# Side-chain swaps in a minibinder against a GFA family protein

The target is a GFA family protein from Alphaproteobacteria.

Target sequence: MRTRRVSVIFGGEEMEIHEGGCLCGQVRFRTAGQPLRVTICHCRFCQKATGSAYMVEPIFNAGDLAITAGAPKTFDRVSEGSGQAVHVHFCARCGTKLWLSFDRFADVVGVYAGVFDDPCWFEISPATARHIFVDAAREDSVLPPGFPVYRQHAVTNDGAPCEATVHDGFHLVGRGGR

Starting minibinder sequence: NDPMVAKDVKHLKDVLKLKLKKVVKGKKNGMDPAEVKKKKQDIKDAIKQIMRNAEEEAKKDPVTKALIDELKALLKKL

All the structures and binding outcomes here come from computation, and none has been measured.

1. What does p.Asn53Gln do in the binder's second helix, where Asn53 hydrogen-bonds to the backbone of target Ser7? Predicted affinity is much higher than for the starting design, so this variant becomes the reference, the design that new swaps are made on and compared with. Gln53 keeps the hydrogen bond and also rests against target Val6, probably because its extra methylene gives the same amide more reach. The gain comes even though binder Val5 loses touch with target Val6 and binder Lys19 loses a salt bridge to target Asp64.

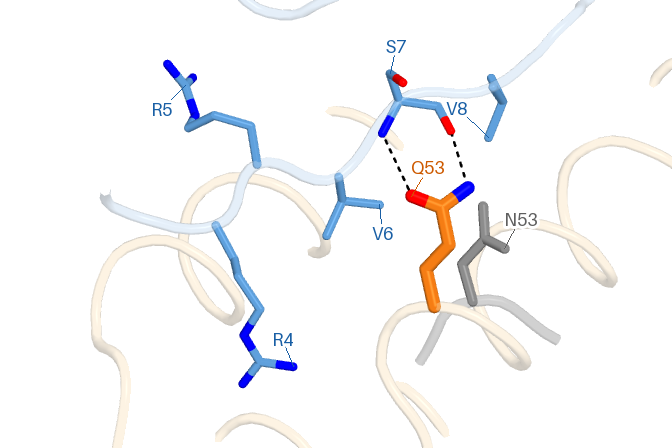
The p.Asn53Gln swap beside target residues Arg4 to Val8, with the old side chain in gray, the new one in orange and the target's residues in blue. These views use one predicted model apiece and draw its polar contacts as dashes; some don't hold up in repeat predictions, and the text doesn't count them.

2. Binder Ala46, also in the second helix, touches target Val8, so what comes of enlarging it with p.Ala46Val? Predicted affinity stays about the same, and the reference keeps alanine. Val46 reaches target Phe10 as well as Val8, but binder Leu16 and Ile43 both lose contact with Phe10. The valine may simply trade one way of covering that ring for another.

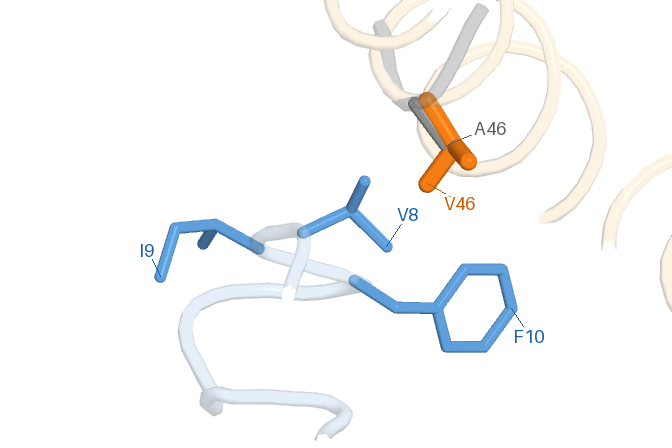
The p.Ala46Val swap with target Val8, Ile9 and Phe10.

3. How does p.Ile43Phe fare, placing an aromatic ring where the binder's second helix meets target Phe10? It is predicted to impair binding and is dropped. Phe43 still touches Phe10, while binder Val15 gains contact with target Met15 and binder Lys19 regains its salt bridge to target Asp64. These contacts do not explain the decline, though a rigid ring may fit the space less well than isoleucine.

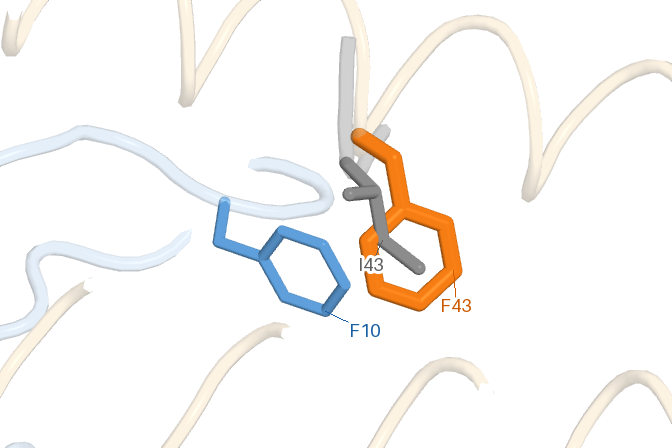
The p.Ile43Phe swap next to target Phe10.

4. In the first helix, binder Lys7 lies against target Arg30 and hydrogen-bonds to it through its own backbone. What happens with p.Lys7Ser? The swap is predicted to improve binding and joins the reference. The serine preserves the backbone bond and adds a side-chain hydrogen bond to Arg30. A small hydroxyl group is plausibly a better neighbor for arginine than another long, positively charged side chain.

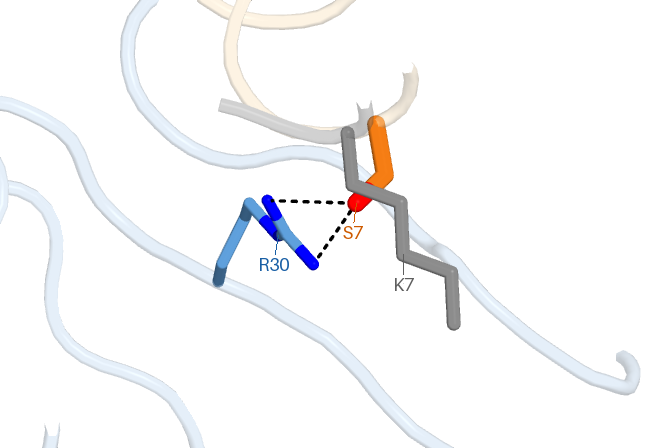
The p.Lys7Ser swap next to target Arg30.

5. Does p.Pro3Ile make a difference in the binder's opening loop, where the backbone of Pro3 hydrogen-bonds to target Arg4? Predicted binding is essentially unchanged, so proline stays. Ile3 makes the same bond, and elsewhere binder Lys22 picks up a hydrogen bond to target Asn61. Since position 3 interacts through its main chain, its side chain may matter little.

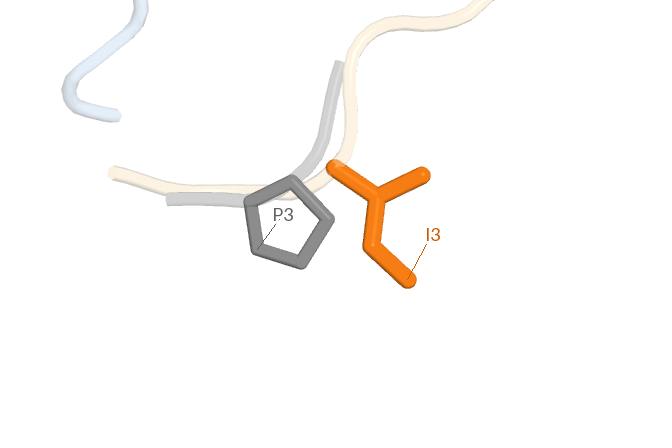
The p.Pro3Ile swap, with no target residue near enough to be drawn.

6. Gln49 in the binder's second helix lies along target Val8 and Ile9 and hydrogen-bonds to the Ile9 backbone. What is the effect of p.Gln49Val? This variant has much lower predicted affinity and is set aside. Val49 touches only Val8, and binder Asn1 also loses its hydrogen bond to the backbone of target Ser7. Although the neighboring target side chains are hydrophobic, the position seems to need glutamine's length and a polar tip that can pair with the main chain.

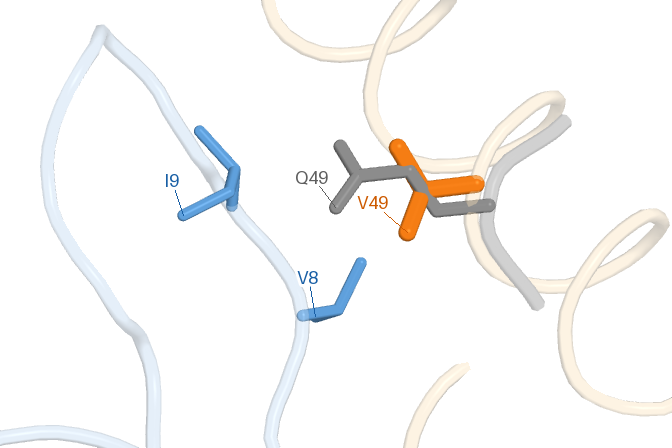
The p.Gln49Val swap with target Val8 and Ile9.

7. What if p.Leu16Ala shortens the leucine in the binder's first helix that leans on target Phe10? Predicted affinity is far lower, and the reference keeps Leu16. The variant cannot be placed reliably on the target, so there are no new contacts to read. A reasonable inference is that Phe10 needs a sizable nonpolar partner here, and alanine's methyl group is too small.

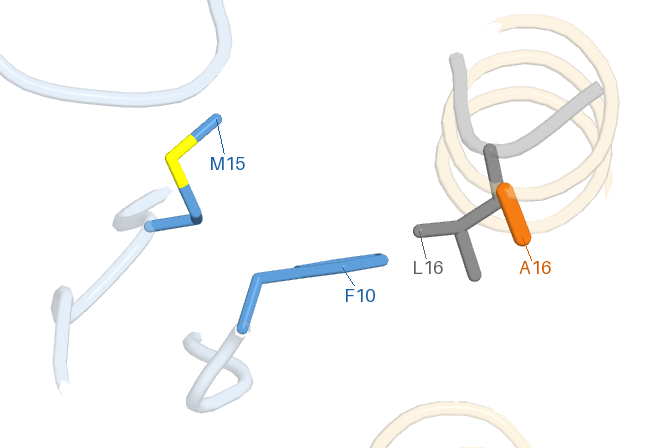
The p.Leu16Ala swap with target Phe10 and Met15.

8. Binder Asp42 sits in the second helix against target Phe10 and Gly11. How does the design respond to p.Asp42Phe? The swap is predicted to impair binding severely and is not kept. No dependable bound arrangement emerges, which leaves the cause uncertain. The ring may be too bulky so close to Gly11, or the aspartate's charge may help hold the binder's lysine-rich helix in shape.

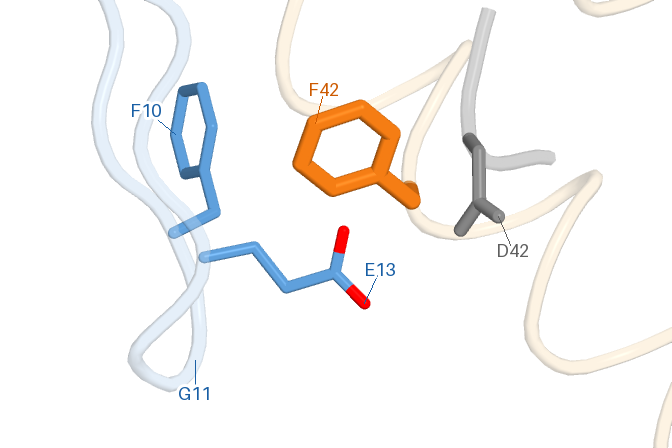
The p.Asp42Phe swap with target Phe10, Gly11 and Glu13.

9. His11 in the binder's first helix nestles among target Arg30, Thr31, Ala32 and Ala66 and hydrogen-bonds to the backbone of target Asp64. Where does p.His11Phe lead? Predicted affinity is higher, making this variant the reference. Phe11 gives up the hydrogen bond but keeps the other neighbors and reaches target Ile17. Binder Val15 also gains contact with target Ala32, and the salt bridge from binder Lys19 to target Asp64 returns. Filling this largely nonpolar patch with a larger, more hydrophobic ring appears to be worth more than the lost bond.

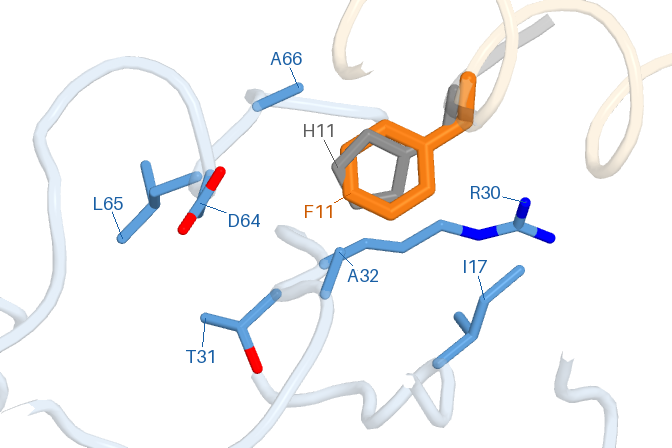
The p.His11Phe swap among target Ile17, Arg30, Thr31, Ala32, Asp64, Leu65 and Ala66.

10. What does p.Lys19Ile do farther along that helix, where binder Lys19 touches target Phe10 and pairs with target Asp64? It lowers predicted affinity, so lysine remains. Ile19 maintains the Phe10 contact but cannot form the salt bridge. Lysine probably suits the spot because it offers both a hydrocarbon stem for the ring and a positive tip for the acid.

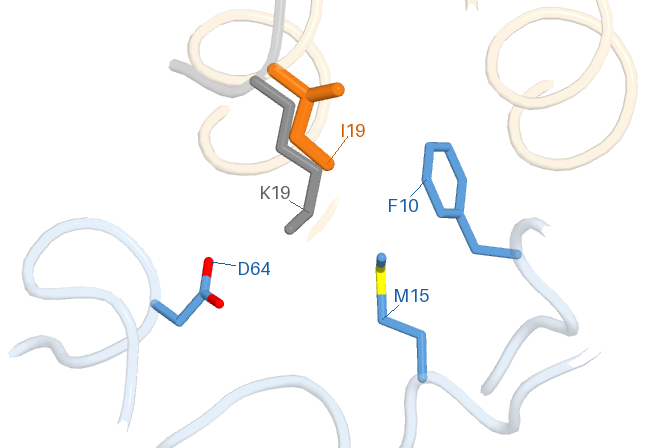
The p.Lys19Ile swap with target Phe10, Met15 and Asp64.

11. Binder Asp8, in the first helix, forms salt bridges with target Arg4 and Arg30 and touches target Val6 and Ile17. What follows when p.Asp8Glu lengthens it by one carbon? Predicted affinity falls steeply, and the reference is unchanged. Glu8 still touches Val6 and Ile17 and now hydrogen-bonds to the Val6 backbone, but it pairs with target Arg5 in place of Arg4 and Arg30. Despite some added nonpolar contacts elsewhere, binder Asn1 loses its hydrogen bonds to target Ser7, and binder Asp2 leaves target Arg4. The shorter acid likely puts the charge where Arg4 and Arg30 can share it.

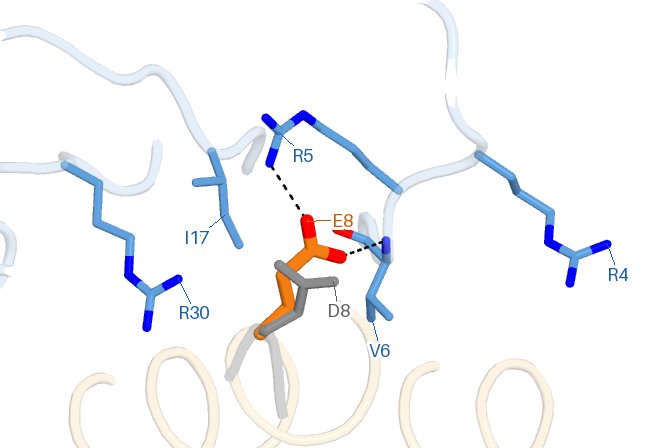
The p.Asp8Glu swap with target Arg4, Arg5, Val6, Ile17 and Arg30.

12. How does p.Leu16Arg affect the spot where binder Leu16 meets target Phe10? It is predicted to impair binding greatly and is discarded. The modelled complex is too uncertain to assign contacts. Arginine has ample length, but its charged end is presumably costly to bury where leucine's nonpolar branch sat.

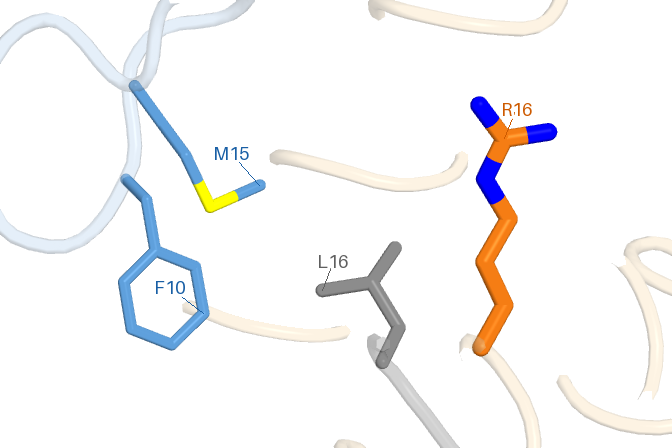
The p.Leu16Arg variant laid onto the reference's pose, with target Phe10 and Met15.

13. Binder Phe11 is surrounded by target Ile17, Arg30, Thr31, Ala32 and Ala66. What happens when p.Phe11Asp puts an acid there? Predicted affinity is much lower, so phenylalanine stays. The binder shifts on the target, and Asp11 retains only Ile17 of those neighbors, forming a salt bridge with target Arg4 while coming close to the negative charge of target Glu19. The new pairing apparently cannot make up for the vacated patch and the likely repulsion.

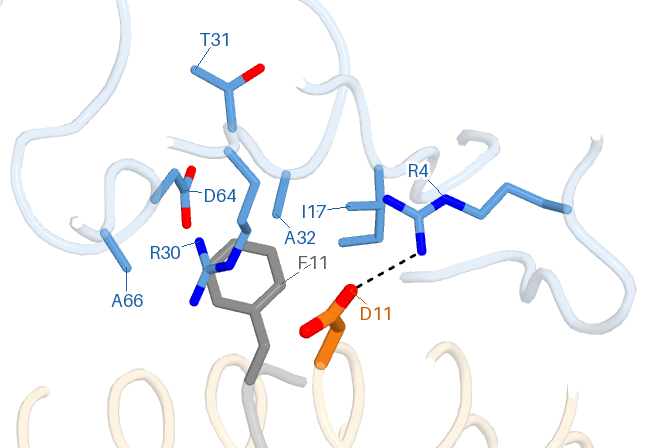
The p.Phe11Asp swap with target Arg4, Ile17, Arg30, Thr31, Ala32, Asp64 and Ala66.

14. What about p.Val5Ser in the binder's opening loop, where Val5 only grazes target Arg4? There is little change in predicted affinity, and the reference retains valine. Ser5 has no consistent partner on the target, and the backbone bond from binder Pro3 to target Arg4 disappears. This suggests that neither interaction contributes much.

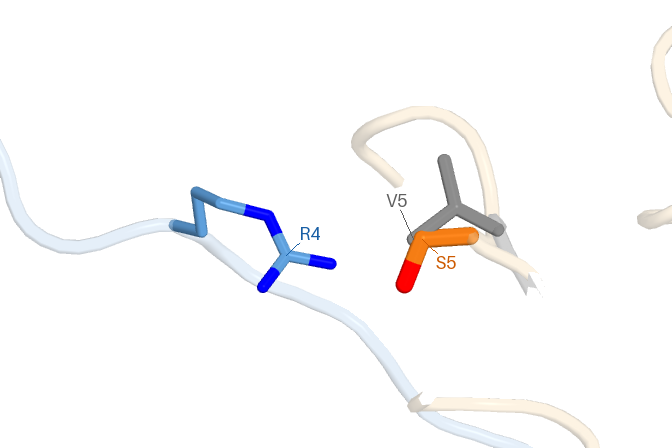
The p.Val5Ser swap near target Arg4.

15. What results from p.Leu16Lys, which replaces the binder leucine beside target Phe10 with a flexible chain ending in an amine? Predicted affinity is far lower, and the swap is not adopted. No trustworthy placement on the target is found. Taken with the alanine and arginine variants, this suggests that position 16 needs bulk and nonpolar character together, whether to cover Phe10 or to support the binder's own fold.

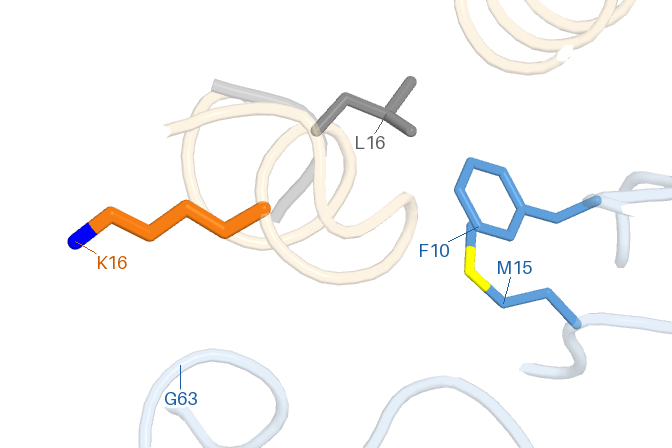
The p.Leu16Lys variant laid onto the reference's pose, with target Phe10, Met15 and Gly63.

The best design overall is variant 9, which carries p.Asn53Gln, p.Lys7Ser and p.His11Phe. Its predicted affinity is much higher than that of the starting design, and its interface is modelled with confidence.

Final minibinder sequence: NDPMVASDVKFLKDVLKLKLKKVVKGKKNGMDPAEVKKKKQDIKDAIKQIMRQAEEEAKKDPVTKALIDELKALLKKL

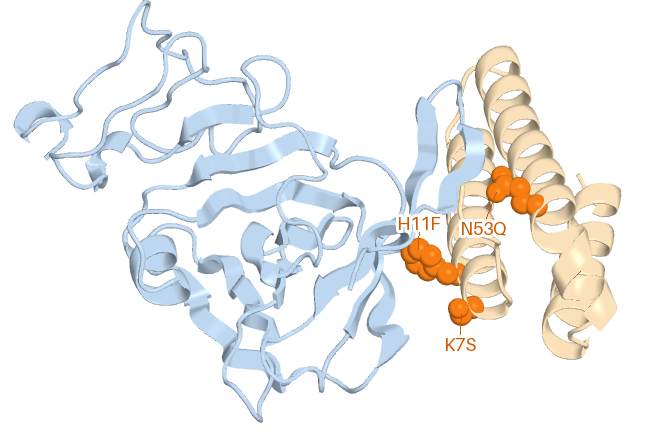
The whole final complex, with the target in pale blue, the binder in pale orange and the side chains that differ from the start as orange spheres.

In the binder's first helix, the predictions favor a hydrophobic ring at position 11, covering the target patch around Ile17, Ala32 and Ala66, and leucine at 16 against target Phe10. Around these they favor well-placed polar groups: a small hydroxyl at 7 for target Arg30, a short acid at 8 for target Arg4 and Arg30, and lysine at 19 for target Phe10 and Asp64. In the second helix, they favor glutamines at 49 and 53, long enough to lie along the target's strand while bonding to its backbone at Ile9 and Ser7, with binder Asp42 and Ile43 kept beside target Phe10.

The predictions argue against a tiny or positively charged residue at binder position 16, an acid at 11, a longer acid at 8, a branched nonpolar residue at 19 or 49, and phenylalanine at 42 or 43. The swaps tried at 3, 5 and 46 make little difference. Greater hydrophobicity pays off only at position 11 among these variants, and elsewhere the predicted gains come from polar side chains whose length appears to match their partners.